Q: The target is a Streptomyces helix-turn-helix domain-containing protein: MPLRTNGGAVRERRLLKGLTIAEFARHAEYSANHVSQIELGHENGGLGFLRAAAEILDCSIEDITEGVVPRRSPSEASTASASTDAA

The starting binder is a nanobody, numbered sequentially: QVQLQESGGGLVQAGGSLRLTCALSERTGILKQMGWFRQPPGKEREFVASLKLSSGTTHYTDSVKGRFTISRDNAENTLYLQMNSLKTEDTAVYYCAAALRSPGYSPSSYGYWGQGTQVTVSS

This is the structural model for those sequences.
């Protein structure tokens, strides 16, 4: 079951850290265009992207993953529109 | 945006000492690792030393072990490189660098760079 990057969560956490896409992409060793597409939900980041992003953003891989790994507390996961919107 | 500025370079005789300083402009809390690199005349930029900011763990290239010390002043947003027992082969432009992660010692692992300061060691 492949992990799917939560592009919105990545973008929100990046902005809270005050990082541009260019700064973030350079340290993640991805192109700025690729990061932009991942944040918009147009492309999926693989495990390599998720590991780099989690390190840069000071979070867990789960915090920036969607699908079977909810990005919020367990009480919201099974009934919230965010879980159903990920499909 | 993080900005880095080196100072403290110059001309020194072999056996002498220099202390390089790297001033950071802001946002040092987002950085994971800092380091010093150097570019000798006619050669590619090479790793000198690194400091992992969370643990204080340091690493040095073999040719400078025991002679160079990387350190930082948390209160002043400043990274230092103390260079003792300098040799003519230490002649290079020295660069301060910083990174948002700690994956390795390659220049490509560092996304923020200073402009460099010249160190010249005469015999």
């Amino acid at each position: 079951m492949p992990l799917r990057t939560n592009g919105g969560a990545v973008r929100e956490r990046r902005l809270l850290k005050g990082l541009t896409i260019a700064e973030f992409a350079r340290h993640a060793e991805y192109s700025a265009n690729h990061v932009s597409q991942i944040e918009l939900g147009h492309e999926n980041g693989g495990l390599g992207f998720l590991r780099a992003a989690a390190e840069i953003l000071d979070c867990s891989i789960e915090d920036i993953t969607e699908g079977v790994v909810p990005r919020r507390s367990p009480s919201e996961a099974s009934t919230a529109s965010a879980s159903t919107d990920a499909a | 945006q993080v900005q880095l500025q080196e100072s403290g370079g110059g001309l020194v005789q072999a056996g002498g000492s220099l202390r390089l300083t790297c001033a950071l402009s802001e946002r040092t809390g987002i950085l994971k690792q800092m380091g010093w690199f150097r570019q000798p005349p006619g050669k590619e930029r090479e790793f000198v030393a690194s400091l992992k900011l969370s643990s204080g763990t340091t690493h040095y290239t073999d040719s400078v072990k025991g002679r160079f010390t990387i350190s930082r002043d948390n209160a002043e947003n400043t990274l230092y490189l103390q260079m003792n027992s300098l040799k003519t082969e230490d002649t290079a432009v020295y660069y301060c660098a910083a990174a948002l992660r700690s994956p390795g010692y390659s220049p490509s692992s560092y996304g923020y760079w200073g402009q460099g300061t010249q160190v010249t060691v005469s015999s």

How does it sit?

A: None of these binders has been made or tested; structures and outcomes alike are predictions. Its CDR3 loop lies against the target's helices, with L100 on target L19, H27 and I56, R101 salt-bridging target E55, and Y112 on target E23 and H27. In CDR1, K32 pairs with target D58.

Q: Binder G29 and S55 make no steady contact, and A99 grazes target H27. Would G29S+S55D+A99S tighten or loosen the grip?

A: Tighten it greatly, by prediction, so this becomes the parent. The replacements add no contacts themselves, but binder R101 gains a salt bridge and S108 a hydrogen bond to target E29. The loop may settle differently.

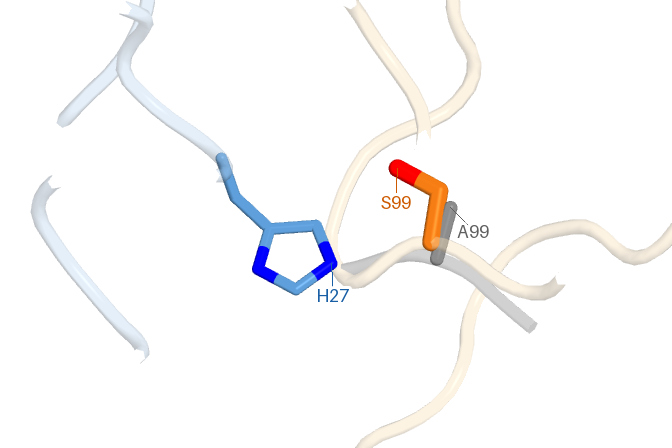
A99S beside target H27, with the old side chain gray, the new orange and the target blue. Only one of the repeated predictions is pictured each time, with dashes for its possible hydrogen bonds; the text goes by what most predictions agree on, which may be fewer bonds.

Q: L100 and Y112 rest against target H27, which Y110 skims. Does L100V+Y110R+Y112G weaken or strengthen binding?

A: The predicted binding is far weaker, with no convincing placement. Shrinking L100 and Y112 probably strips away packing.

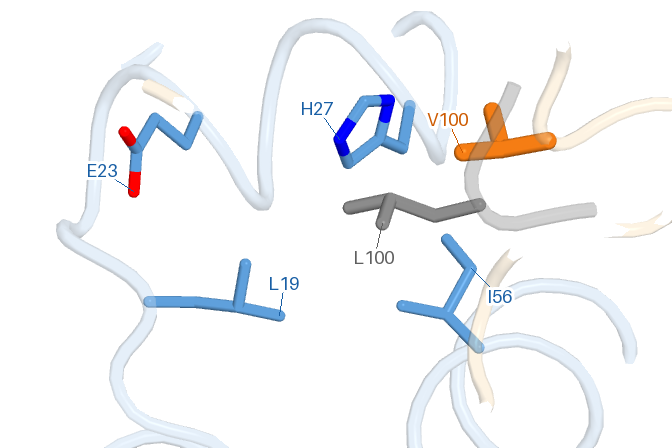
L100V with target L19, E23, H27 and I56.

Q: Is L100Y+S102P+S108W worth pursuing? L100 covers the target's hydrophobic patch, S102's backbone bonds to target E55, and S108 bonds to target E29.

A: No, it is expected to bind far worse and finds no reliable pose. Proline lacks a backbone NH, and the two aromatics may crowd the interface.

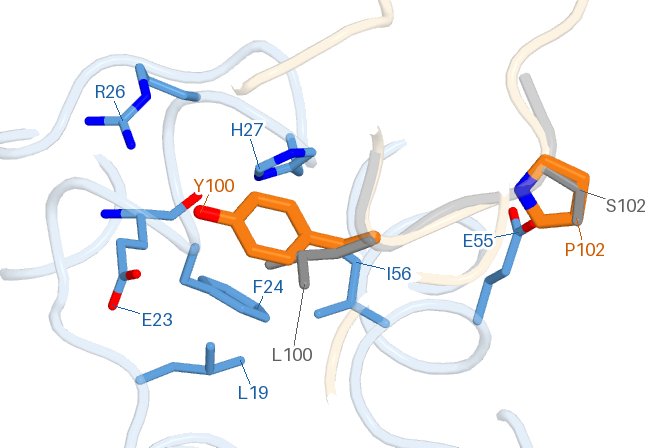
L100Y and S102P laid onto the parent's pose, near target L19, H27, E55 and I56.

Q: Neither P103 nor S106 in CDR3 holds the target. What does P103S+S106R do to the grip?

A: It tightens in the model, and both replacements carry forward. S103 only brushes target E55 and R106 makes no steady contact, so contacts hardly explain the gain.

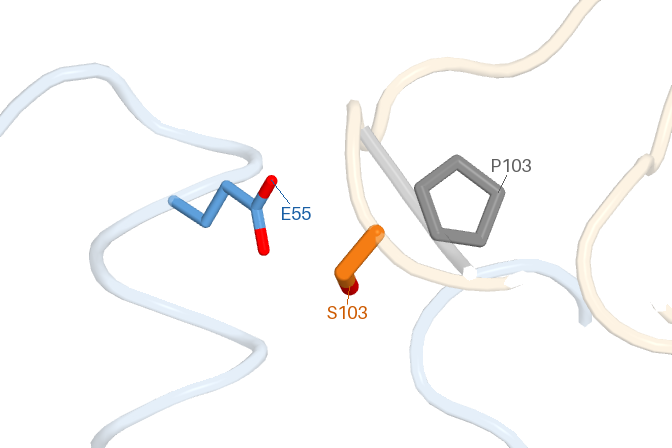
P103S beside target E55.

Q: K52 in CDR2 has no steady partner, S103 grazes target E55, and S109 grazes target H27 and E29. Is binding weaker or stronger with K52R+S103R+S109R?

A: Predicted binding is essentially unchanged, so the parent stays. R109 salt-bridges target E29, but the other arginines add no contacts.

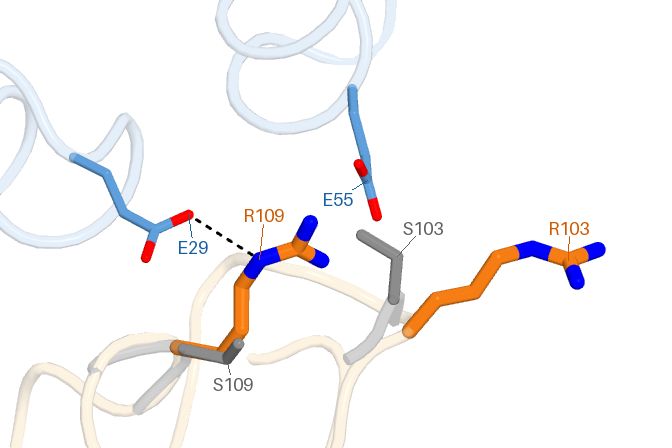
S109R and S103R with target E29 and E55.

Q: K32 pairs with target D58, while L100 and Y112 pack against target H27. Does K32Y+L100Q+Y112R merit pursuit?

A: No, modelled binding is much worse, without a dependable pose. Losing a charge pair and two packing side chains together is the likely cause.

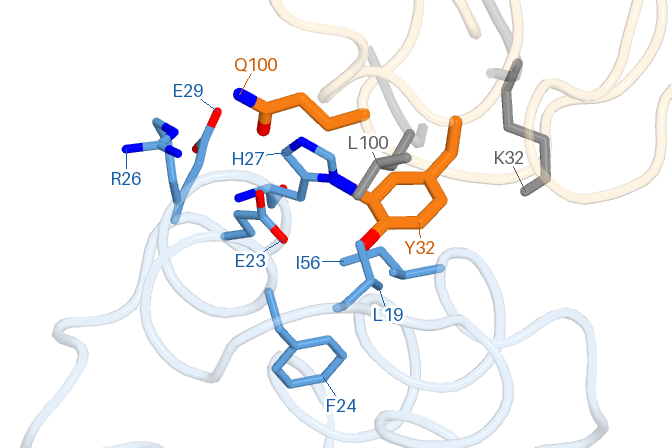
L100Q and K32Y near target L19, H27, E29 and I56.

Q: S102 bonds to target E55, S103 grazes it, and Y112 bonds to target E23. Would S102D+S103N+Y112F tighten or loosen the hold?

A: Loosen it, by prediction. N103 bonds to target E29 and binder R27 packs against target G18, but S108 loses its bond. F112 keeps the packing without the hydrogen bond, and D102 retains only its backbone bond, putting an acid near target E55. Either could be costly.

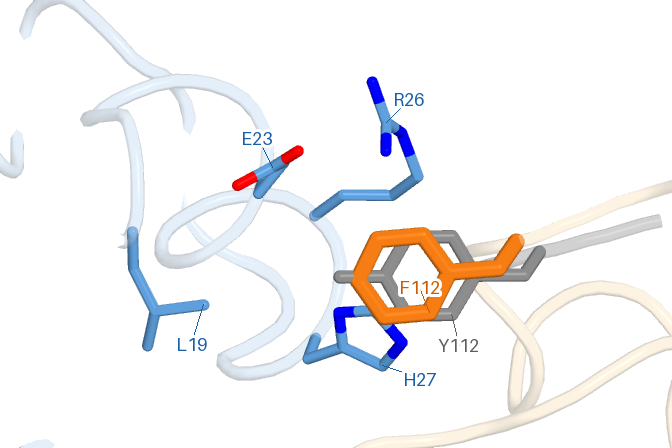
Y112F with target L19, E23, R26 and H27.

Q: I30 brushes target L19, S99 brushes target H27, and Y112 lies on target E23 and H27. Does I30Y+S99F+Y112M weaken or strengthen the grip?

A: It is predicted to weaken sharply, leaving no trustworthy pose. Methionine lacks tyrosine's ring and hydroxyl, and the new aromatics may not fit.

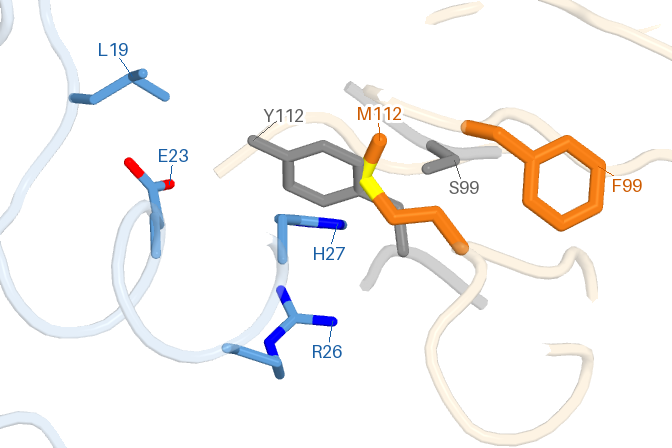
Y112M and S99F near target L19, E23, R26 and H27.

Q: Binder S29 has no steady contact, while S99 and S103 skim target H27 and E55. Is reverting them, S29G+S99A+S103P, worthwhile?

A: No, expected binding is far worse. Only the faint touch on target E55 disappears, so these serines may collectively support loop shape.

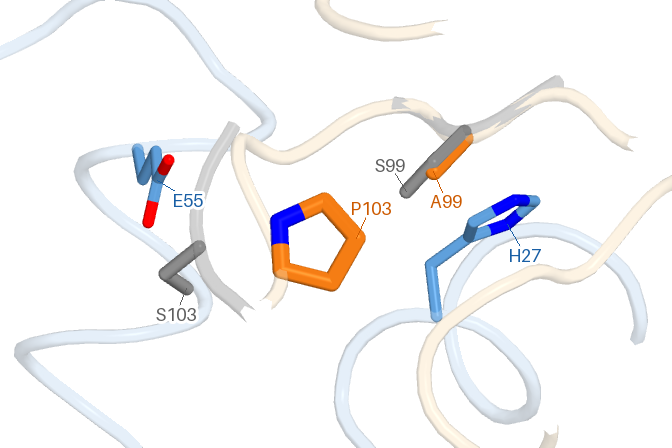
S99A and S103P with target H27 and E55.

Q: Q33 in CDR1 and T57 in CDR2 lack steady contacts, and S109 grazes target H27 and E29. Would Q33L+T57I+S109R tighten or loosen things?

A: The computed grip tightens, making this the parent. L33 and I57 stay off the target, while R109 salt-bridges target E29. That bridge also formed in the unchanged variant, so it cannot simply take the credit.

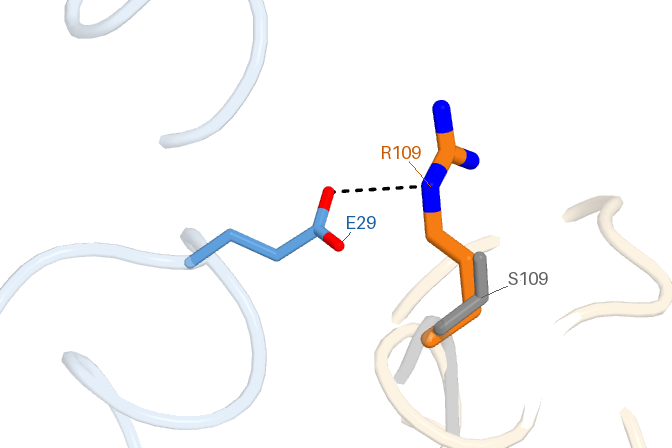
S109R beside target E29.

Q: K32 bonds to the backbone of target E55 and I56 and pairs with D58. S102 bonds to target E55, and S108 to target E29. Does K32H+S102Y+S108R weaken or strengthen binding?

A: Weakens it, in the model. R108 salt-bridges target E29, and Y102 packs on target E55 and bonds to D58, though it keeps only the backbone bond to E55. H32 makes just a hydrogen bond to target D58, so losing lysine's reach and charge may outweigh the gains.

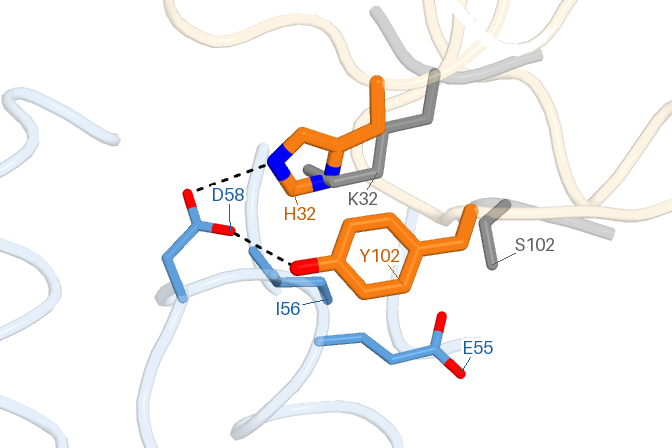
K32H and S102Y with target E55, I56 and D58.

Q: Binder R27 bonds to target K17's backbone, S103 grazes target E55, and Y112 holds target E23 and H27. Is R27P+S103L+Y112P worth pursuing?

A: No, it is predicted to bind far worse. Neither proline holds the target, the pose shifts, and binder G111 loses its backbone bond to target R26. Both edges of the interface seem to lose support.

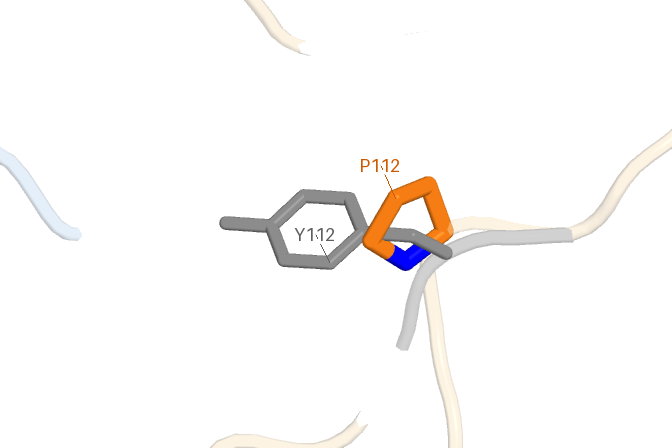
Y112P, with the parent laid onto the new pose and no target residue close enough to draw.

Q: I30 skims target K17 and L19, S99 skims target H27, and L100 sits on the hydrophobic patch. Would I30F+S99A+L100Y tighten or loosen the grip?

A: Loosen it greatly, by prediction. F30 packs on target K17 and L19, Y100 keeps leucine's partners, and S108 and R109 pack on target E29. However, R101 loses its bond to target H27's backbone, and Y112 its packing on target E23. Extra bulk may displace these neighbours.

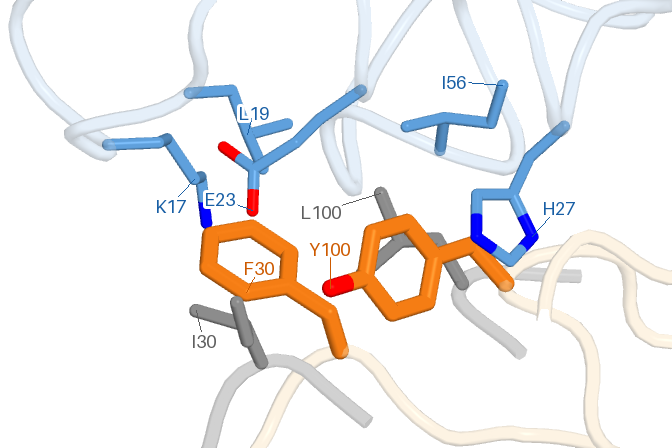
L100Y and I30F with target K17, L19, E23, H27 and I56.

Q: A98 and S99 graze target H27, and Y112 bonds to target E23. Is the grip weaker or stronger with A98G+S99N+Y112F?

A: Much weaker, as modelled. Despite new packing by K32 and R109, the bonds from binder positions 112, 108 and 111 to target E23, E29 and R26 respectively vanish. Both Y112F variants suggest the hydroxyl matters, though neither isolates it.

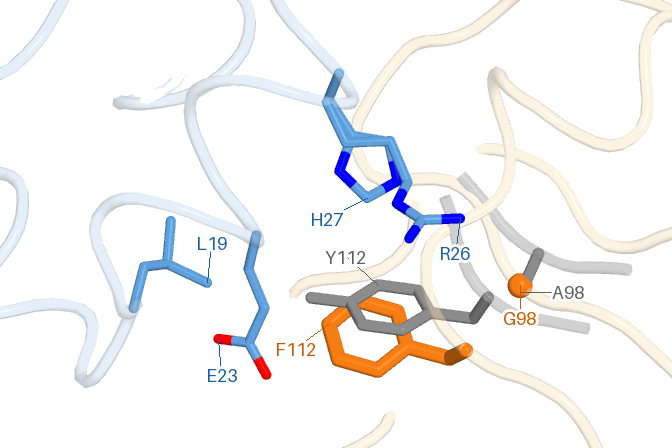
Y112F and A98G near target L19, E23, R26 and H27.

Q: I30 brushes target K17 and L19, S102 bonds to target E55, and Y110 brushes target H27. Is I30K+S102A+Y110K worth taking further?

A: No, predicted binding is far worse, with no credible pose. K30 may be repelled by target K17, A102 lacks a hydroxyl, and Y110 may have braced the loop.

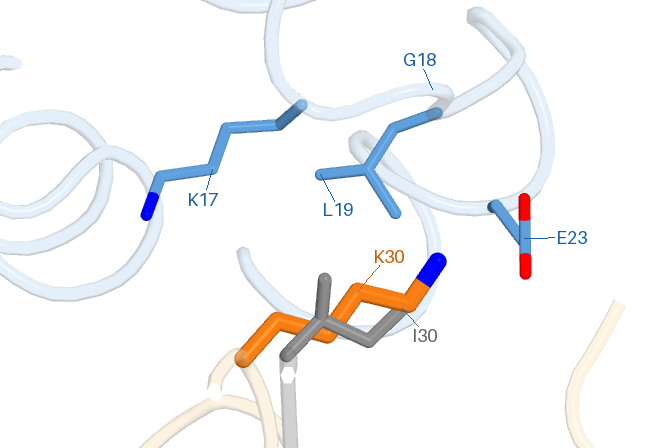
I30K near target K17, G18, L19 and E23.

Q: K32 engages target E55, I56 and D58, and S108 bonds to target E29. Would K32R+S108K tighten or loosen the hold?

A: It is expected to loosen. R32 keeps only the bond to target E55's backbone, and K108 merely skims target R26 and E29. Positive charge apparently cannot substitute for fit.

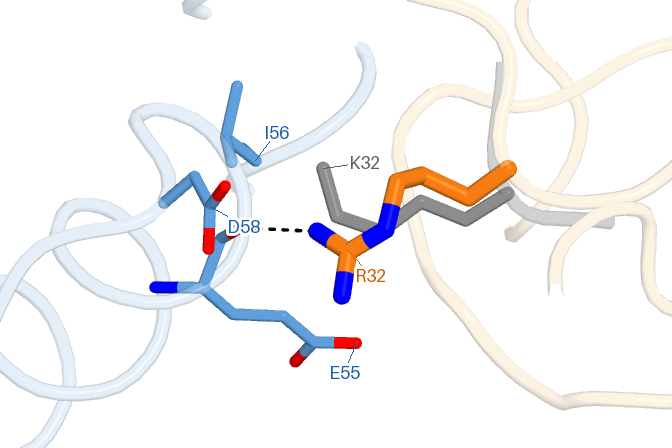
K32R with target E55, I56 and D58.

Q: Binder L33 and K52 have no steady contacts, and S103 grazes target E55. Does L33A+K52R+S103R weaken or strengthen binding?

A: Weakens it, by prediction, though their contacts are unchanged. L33 may support the fold, or the arginines may carry a cost that S109R masked earlier.

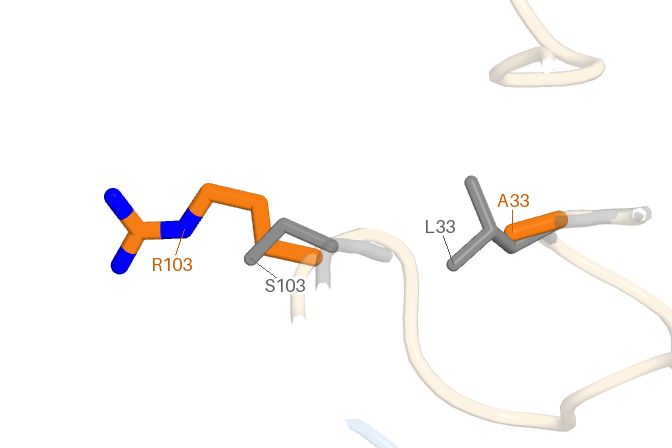
S103R and L33A, with no target residue close enough to draw.

Q: Which design comes out best?

A: The one carrying G29S+Q33L+S55D+T57I+A99S+P103S+S106R+S109R, with a confidently modelled interface and far better predicted binding than the start: QVQLQESGGGLVQAGGSLRLTCALSERTSILKLMGWFRQPPGKEREFVASLKLSDGITHYTDSVKGRFTISRDNAENTLYLQMNSLKTEDTAVYYCAASLRSSGYRPSRYGYWGQGTQVTVSS

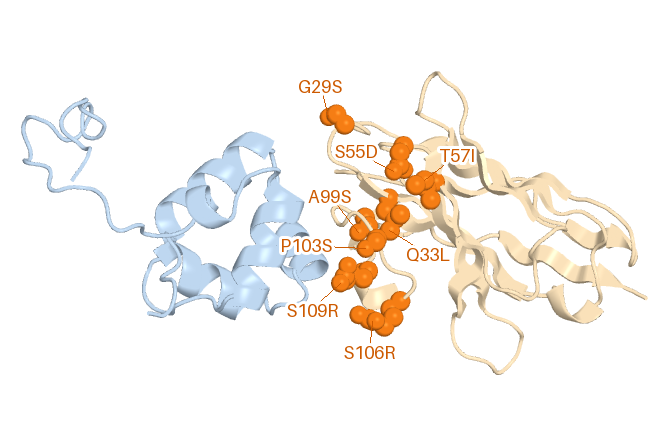
The final complex, target pale blue and binder pale orange, with side chains that differ from the start as orange spheres.

Q: What does this target want from a binder?

A: The predictions favor a leucine-sized hydrophobe at binder position 100 against target L19, H27 and I56, and tyrosine at 112 for packing and a bond to target E23. For the target's acids, they favor K32 at D58, R101 and S102 at E55, and S108 and R109 at E29. Binder R27 and G111 add bonds to target K17 and R26.

The gains come from changes around that core, including serines at binder positions 29, 99 and 103. Since replacements always come in groups, individual effects remain uncertain, but the predictions favor leaving K32, L100 and Y112 alone and avoiding added bulk at 30, 99 and 108.